The target is a CobW C-terminal domain-containing protein from Bacillales; the sequence shown may be only one domain of it. The binder is a nanobody, a single antibody domain whose loops CDR1, CDR2 and CDR3 do most of the touching. Residues are numbered sequentially along each chain, not by an antibody scheme.

Target sequence: MSHTHLFDFEKASQSAGWIKELNEEHTPETEQYGIASFVYRRKRPFHPERLMNWLENWPVEVVRAKGFVWLAPWNDWGILLSQAGTSISIQAAGRWMASYPEEDIQQLLQEEETWGEKWDDTYGDRLTELVLIGIDMNADDIERSLDECLLTDEEMKEDWTRFPNPFPSLLPSS

Starting binder: DVQLQASGGGSVQAGGSLRLSCVASQNLSRFRAIGWYRQVPGSQRERVALILGDLEIYAGSVEGRFTISRDNAKNSIYLQMNNLKPEDSAVYYCRARSFRDYWGQGTQVTVSS

This is the structural model for those sequences.
């Protein structure tokens, strides 16, 4: 395992902590003023073209969002998505632990009980988890529109690197 | 209310160049996404080039030939189109999106072989 993979693990661990903090920001006061939040969580990757279409047509009622997405062409990487106002940032933030050699995964699971609680038998730590904050938003409609971006069962069986992919490389240049 | 005025279309021989311009009535920094789309009659509009945050996104068919840019001082969005091909012939629309979606009126590009 190269030194770059070790550093990627640390980046993924640091990034996961802020998702937990963002999830805790929801309060009854914000709901009183028509401001609401919800967490979109799915254990299925996004199709790159459909996610790009969603991003370019971002729902106007969503005023802030932050989290990690599982994006099919970058199956080894957690992609950090951050939106506030007119600012949107999309970049790889670290490797999923599930992308490492099996022996490293087993060592982590033995050393970190919290990972064992979160670990999916099939997908490991791969997931999409986005916290969305909006004004007068309909969470069901937004979830439905995001679900339409997920790979179908048939697409899950295809070669994900062959999907039409409008994203430039999201990986660190160095 | 935001208005977008597109210009710069015209007829050109294959291999030629055109520069499309789109002037917004408001500062471009207000928009989450700024882009160029094109449409051939009977087809849906397709994304040609998009600035989304710090990303520039191009359709595969135009990558390396087209360049999107903007000039915030002039509230203008540009599409530099080089090495044009007949299949690039279309009506080109600029788009700006914030809490609302705004489209320019379109400008025709015709590339003859």

The binding site combines a helix (target E49, M52, N53, L55, E56), the loop after it (N57 to V60), strand residues (Q83, I88 to Q91), the G85–T86 turn and a late loop (P166 to P168, L170). It is largely greasy, with two acidic residues, E49 and E56. In the starting model, binder R47 forms salt bridges with both of these, while CDR2 leucines and an isoleucine cover greasy surface.

Structures and effects alike are computed, not measured, so whether any design really binds is unknown. Each design below is built on the running best, which at first is the starting binder.

## Design 1: L55A, R95S

Q: In CDR2, binder L55 packs against target I90, P168 and L170. In CDR3, binder R95 makes a salt bridge with target E56 and an H-bond to N57. True or false: relative to the running best, L55A plus R95S is predicted to favor binding.

A: False; it is predicted to disfavor binding, by a large margin. The model gives no reliable placement for A55 or S95, so new contacts can't be read. The likely reason is lost greasy bulk, lost charge, or both; the pair can't be separated here. The starting binder remains the running best.

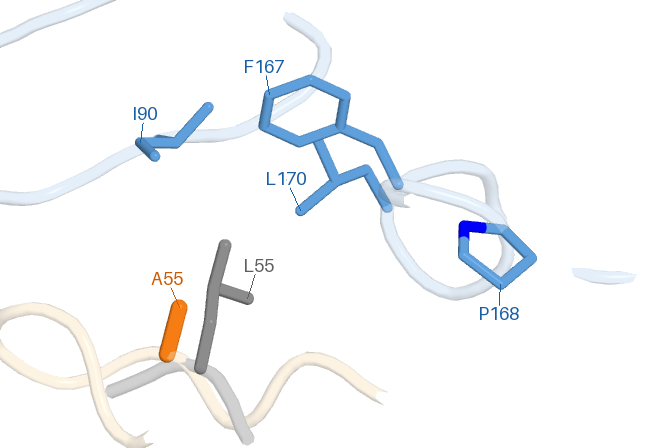
Close-up of L55A, with the old side chain gray, the new one orange and target I90, F167, P168 and L170 blue. In every panel, a dashed line is a polar contact in that particular model; the text follows the consensus of the predictions, so the two can differ.

## Design 2: R30S, I57V

Q: Binder R30, in CDR1, only grazes target T86. Binder I57, in CDR2, packs against target M52 and P166. I'm worried that R30S with I57V might wreck binding. Should I be?

A: No, binding is predicted to improve. S30 still only grazes T86, and V57 keeps both of its greasy partners. Elsewhere, the side chain of binder R32 gains an H-bond to the backbone of target P59. Valine is slightly smaller than isoleucine but just as greasy, which may explain why its contacts survive; the contacts don't show which replacement brings the gain. Both carry forward in the new running best.

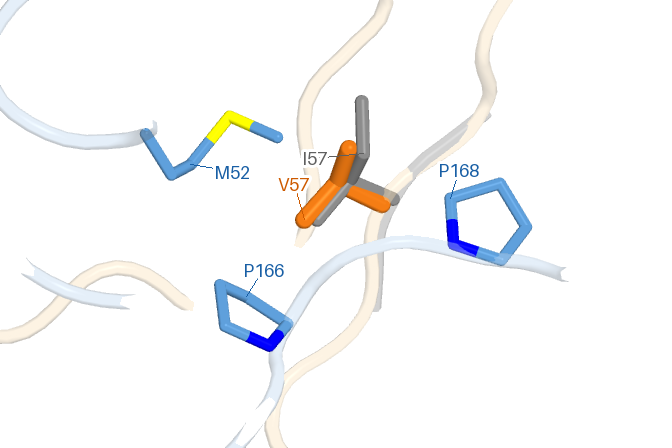
Close-up of I57V, with target M52, P166 and P168.

## Design 3: S30H, L55Y

Q: In the running best, binder S30 grazes target T86 and binder L55 packs against target I90. With respect to the target, would you kindly let me know whether the S30H, L55Y variant is predicted to be an improvement?

A: No, it is predicted to be a large step backward. Yet H30 still grazes T86, while Y55 packs against I90 and P168 and its side chain H-bonds to the backbone of I90. Binder Y37 also packs against target E56. These contacts look richer, so they don't explain the result. The running best is unchanged.

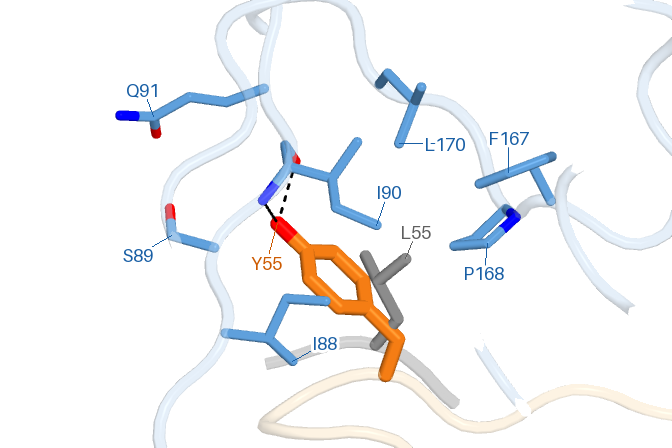
Close-up of L55Y, with target I88, S89, I90, Q91, F167, P168 and L170.

## Design 4: V57M

Q: Binder V57 packs against target M52 and P166. Judge the V57M variant: is binding to the target predicted to drop?

A: Yes, it is predicted to drop sharply. M57 still packs against target M52 but loses P166, although binder Y37 gains packing on target E56. This is a single replacement, so the effect belongs to position 57. Methionine is longer and more flexible than valine, and probably fits this spot less well. V57 stays in the running best.

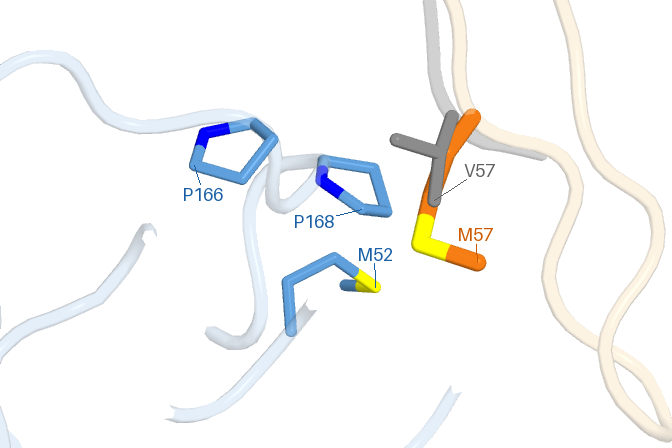
Close-up of V57M, with target M52, P166 and P168.

## Design 5: L50F, E56W

Q: Both positions are in CDR2. Binder L50 packs against target E56, and binder E56 grazes target P168. Were the binder to carry L50F and E56W, would it be predicted to hold the target more firmly?

A: No, less firmly, according to the prediction. F50 packs against target M52 as well as E56, W56 still only grazes P168, and Y37 gains packing on target E56. Against that, binder R32 loses its H-bond to the backbone of P59. The added aromatic bulk may disturb the fit, though the two replacements can't be told apart. Neither is kept.

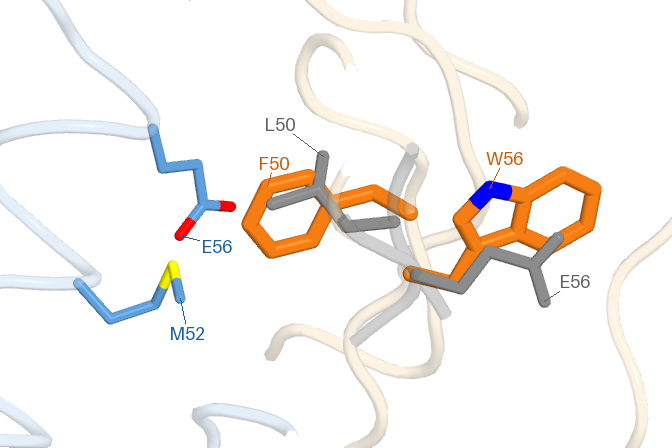
Close-up of L50F and E56W, with target M52 and E56.

## Design 6: D54N, E56I

Q: In CDR2, binder D54 grazes target I88 and S89, and binder E56 grazes target P168. Characterise the predicted effect of D54N with E56I on binding to the target.

A: Favourable: binding is predicted to improve. N54 forms a backbone-to-backbone H-bond with target I88, packs against S89, and uses its side chain to H-bond to the backbone of I90. I56 still only grazes P168. A neutral, polar asparagine probably suits this stretch of strand better than a charged aspartate, but the contribution of E56I can't be separated. Both replacements join the running best.

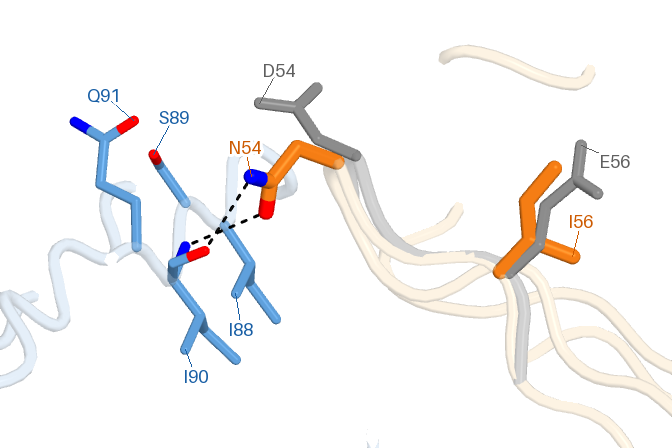
Close-up of D54N and E56I, with target I88, S89, I90 and Q91.

## Design 7: L52F

Q: Binder L52, in CDR2, packs against target L55. True or false: relative to the running best, L52F is predicted to favor binding to the target.

A: False; it is predicted to disfavor binding. F52 touches more of the target, packing against M52, L55, I88 and I90, but binder R95 loses its salt bridge with target E56. Perhaps the larger ring fits poorly enough to upset its surroundings, so that wider contact brings no benefit. L52 stays.

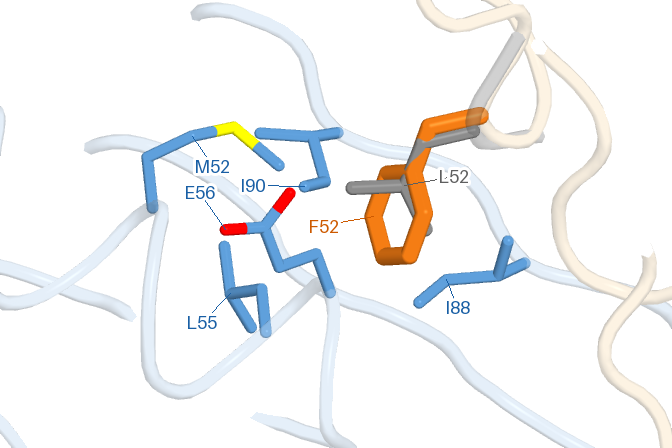
Close-up of L52F, with target M52, L55, E56, I88 and I90.

## Design 8: N54S, S98W

Q: Binder N54 has a backbone-to-backbone H-bond with target I88, packs against S89, and H-bonds through its side chain to the backbone of I90. Binder S98, in CDR3, grazes target V60. I'm worried that N54S with S98W might wreck binding. Should I be?

A: Yes, binding is predicted to worsen greatly. S54 keeps only the backbone H-bond with I88. W98 packs against target G85 and T86, but the backbone H-bond from binder S29 to T86 disappears, as does the packing of binder L55 on target L170. Serine's shorter side chain, tryptophan's bulk, or both may be to blame. The running best stands.

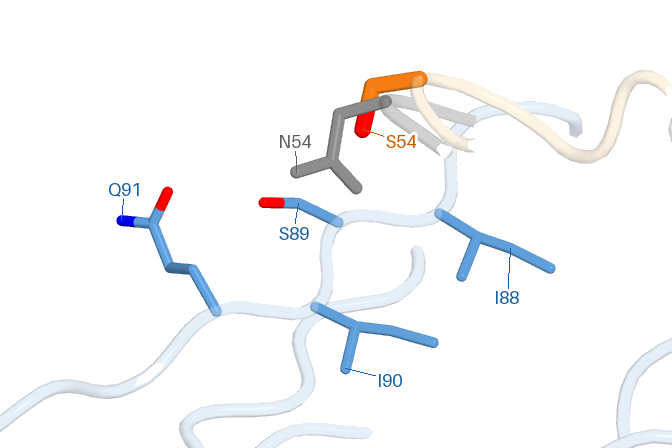
Close-up of N54S, with target I88, S89, I90 and Q91.

## Design 9: L28V, R97K

Q: Binder L28, in CDR1, has no steady contact with the target. Binder R97, in CDR3, packs against target N57 and H-bonds through its side chain to the backbone of N57 and W58. With respect to the target, would you kindly let me know whether L28V plus R97K is predicted to be an improvement on the running best?

A: No, a step backward is predicted. K97 still packs against N57 but loses both H-bonds, V28 makes no steady contact, and the backbone H-bond from binder S29 to target T86 goes too. Lysine keeps the positive charge but offers fewer H-bonding groups than arginine, which may matter here, though L28V could also contribute. Neither is kept.

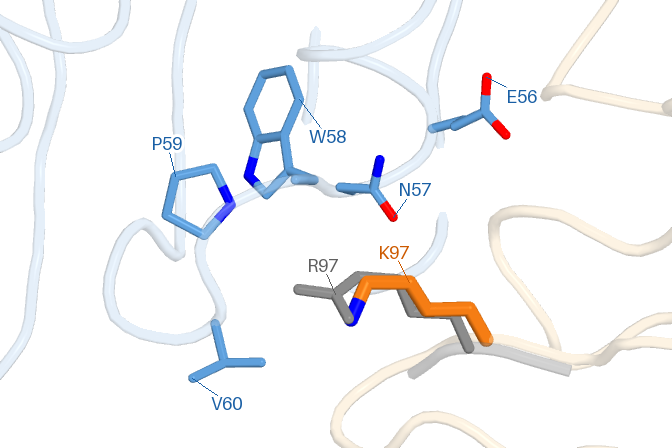
Close-up of R97K, with target E56, N57, W58, P59 and V60.

## Design 10: R95H

Q: Binder R95 forms a salt bridge with target E56 and an H-bond to N57. Judge the R95H variant: is binding to the target predicted to drop?

A: Yes, a large drop is predicted. H95 has no steady contact with the target. Histidine is shorter than arginine and carries a positive charge less reliably, so it probably can't replace these polar contacts. Position 95 is the only one changed, and R95 remains.

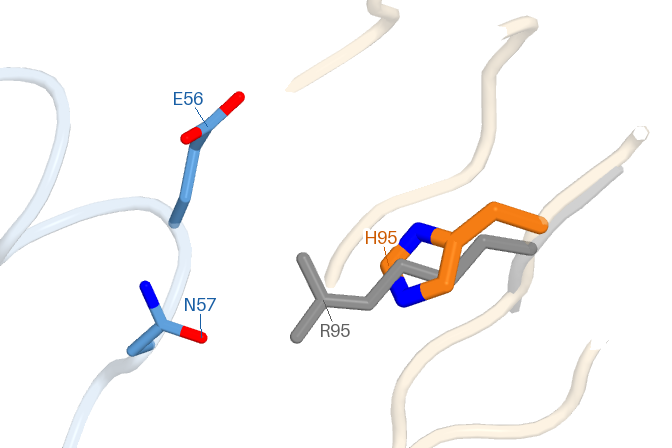
Close-up of R95H, with target E56 and N57.

## Design 11: S98G

Q: Binder S98 grazes target V60. Were the binder to carry S98G, would it be predicted to hold the target more firmly?

A: No, about as firmly as before, by prediction. G98 grazes V60 just as S98 does. The serine side chain probably adds little here, so removing it costs little. The running best keeps S98.

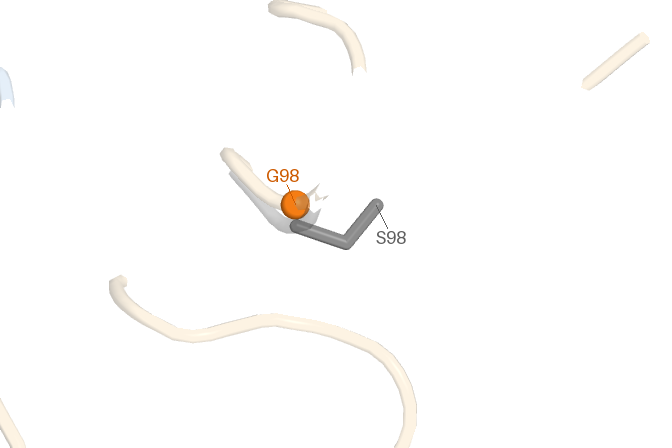
Close-up of S98G, where no target residue is close enough to be drawn.

## Design 12: R32M

Q: Binder R32, in CDR1, packs against target W58 and T86, and its side chain H-bonds to the backbone of V62 and G85. Characterise the predicted effect of R32M on binding to the target.

A: Favourable: binding is predicted to improve. M32 gives up the H-bonds but packs against W58, T86 and also I88. An uncharged, greasy side chain probably suits these neighbours better than a charged one. M32 enters the running best.

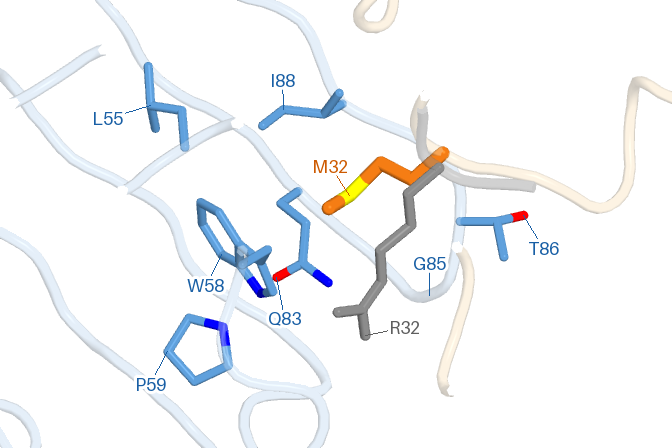
Close-up of R32M, with target L55, W58, P59, Q83, G85, T86 and I88.

## Design 13: F99E

Q: Binder F99, in CDR3, packs against target V60. True or false: relative to the running best, F99E is predicted to favor binding to the target.

A: False; binding is predicted to be about the same. E99 only grazes V60. The lost aromatic packing seems to have been worth little, perhaps because it involved just one target residue. F99 stays in the running best.

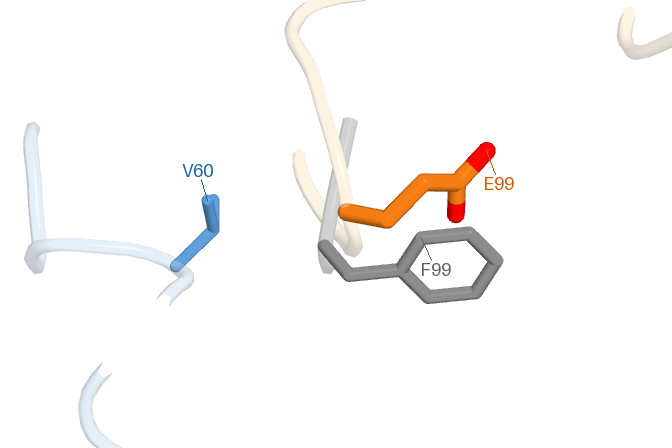
Close-up of F99E, with target V60.

## Design 14: N54G, L55F

Q: Binder N54 packs against target S89 and H-bonds through its side chain to the backbone of I90. Binder L55 packs against target I90, F167, P168 and L170. I'm worried that N54G with L55F might wreck binding. Should I be?

A: Yes, binding is predicted to worsen greatly. G54 merely grazes I88. F55 packs against target M52, I90 and P168, but no longer against F167 or L170. Glycine has no side chain with which to H-bond, and phenylalanine's rigid ring may match the greasy pocket less well; the two effects can't be divided. Neither is kept.

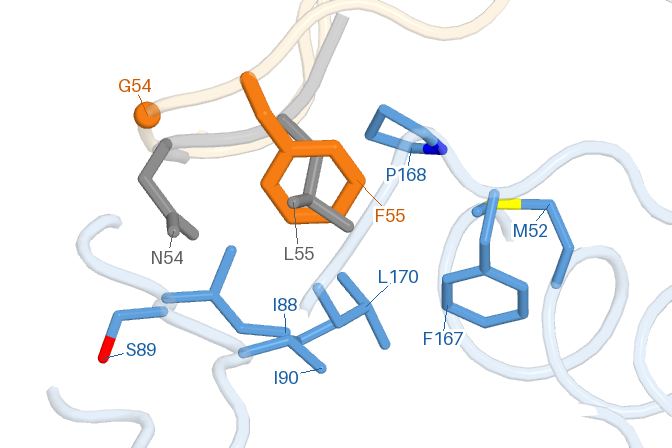
Close-up of N54G and L55F, with target M52, I88, S89, I90, F167, P168 and L170.

## Design 15: R95S

Q: In the running best, binder R95 H-bonds to target N57. With respect to the target, would you kindly let me know whether the R95S variant, this time on its own, is predicted to be an improvement?

A: No, a step backward is predicted. S95 has no steady contact with the target. Binder L50 gains packing on target E56, while binder M32 loses its packing on I88. Serine is probably too short, and it lacks arginine's charge. R95 stays.

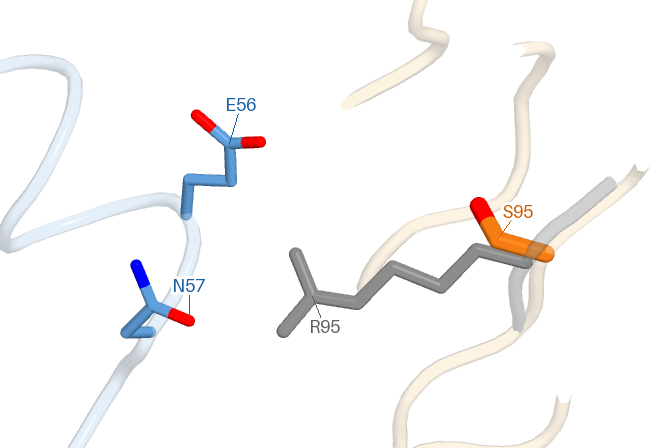
Close-up of R95S, with target E56 and N57.

## Design 16: L52M, R95S

Q: Binder L52 packs against target L55 and I88, and binder R95 H-bonds to target N57. Judge the L52M, R95S variant: is binding to the target predicted to drop?

A: Yes, it is predicted to drop sharply. M52 packs against target L55 and E56 but loses I88, S95 has no steady contact, and binder R97 loses its H-bond to the backbone of N57. R95S alone, on the same running best, is predicted to do less damage, so L52M probably adds harm of its own. Neither is kept.

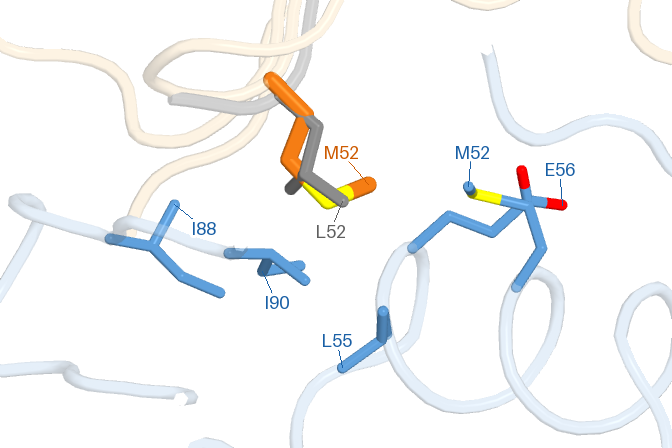
Close-up of L52M, with target M52, L55, E56, I88 and I90.

## Design 17: G53L, R97L

Q: Binder G53, in CDR2, grazes target I88. Binder R97 packs against target N57 and H-bonds through its side chain to the backbone of N57 and W58. Were the binder to carry G53L and R97L, would it be predicted to hold the target more firmly?

A: No, far less firmly, by prediction. The model doesn't place L53 or L97 reliably, so their contacts can't be read. Leucine can't make arginine's side-chain H-bonds, which is one plausible cause; the added bulk at position 53 is another. The running best is unchanged.

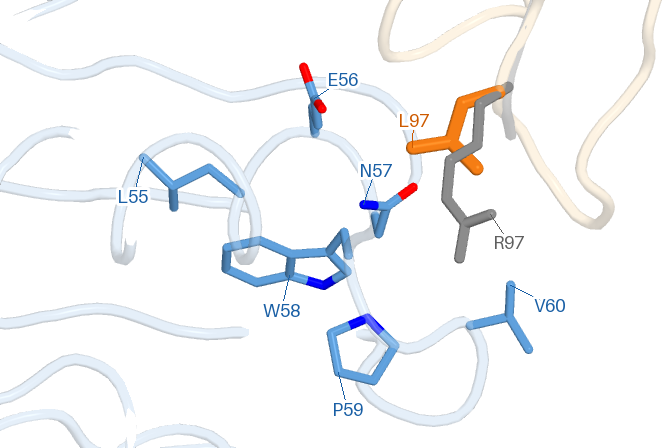
Close-up of R97L, laid onto the earlier design's pose, with target L55, E56, N57, W58, P59 and V60.

## The overall best

The overall best is the design that follows R32M. It carries R30S, R32M, D54N, E56I and I57V, and is predicted to bind far better than the starting binder.

Final binder: DVQLQASGGGSVQAGGSLRLSCVASQNLSSFMAIGWYRQVPGSQRERVALILGNLIVYAGSVEGRFTISRDNAKNSIYLQMNNLKPEDSAVYYCRARSFRDYWGQGTQVTVSS

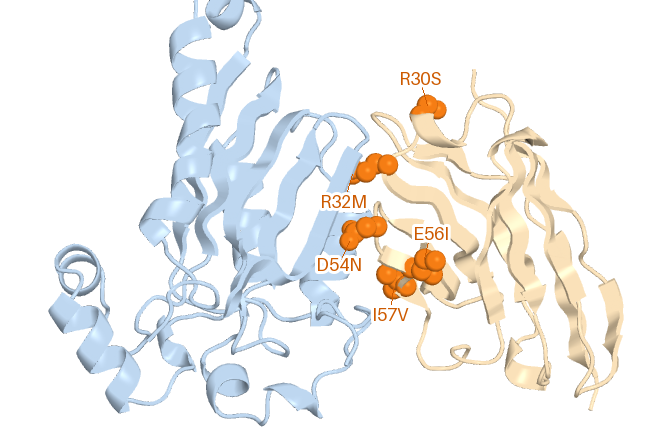
The whole final complex, with the target pale blue, the binder pale orange and the side chains that differ from the start shown as orange spheres.

## What this target wants from a binder

Q: Which positions carry the interface, and what does each need?

A: The predictions favor a greasy CDR2 flanked by well-placed polar contacts. Binder position 52 favors leucine: phenylalanine alone is predicted to be worse, and methionine probably is too. Position 57 favors compact valine over longer methionine. Leucine at 55 covers I90 and the late loop; alanine, tyrosine and phenylalanine all accompany large predicted losses, but always alongside another replacement. Position 54 seems to favor asparagine, with the same caution about paired changes.

In CDR1, position 32 favors greasy methionine over arginine. In CDR3, R95 has the clearest support, since histidine and serine each lose ground on their own. R97 also appears valuable for its H-bonds to the target's backbone, though both of its replacements were tested in pairs. Binder R47 and Y37 make polar contacts with the acidic helix but are never varied, so their importance is untested.

Q: What should be avoided?

A: The predictions advise against shortening R95, enlarging L52, or assuming that more contacts mean better binding. Positions 98 and 99 look more tolerant, since S98G and F99E change little, but a tryptophan at 98 remains suspect.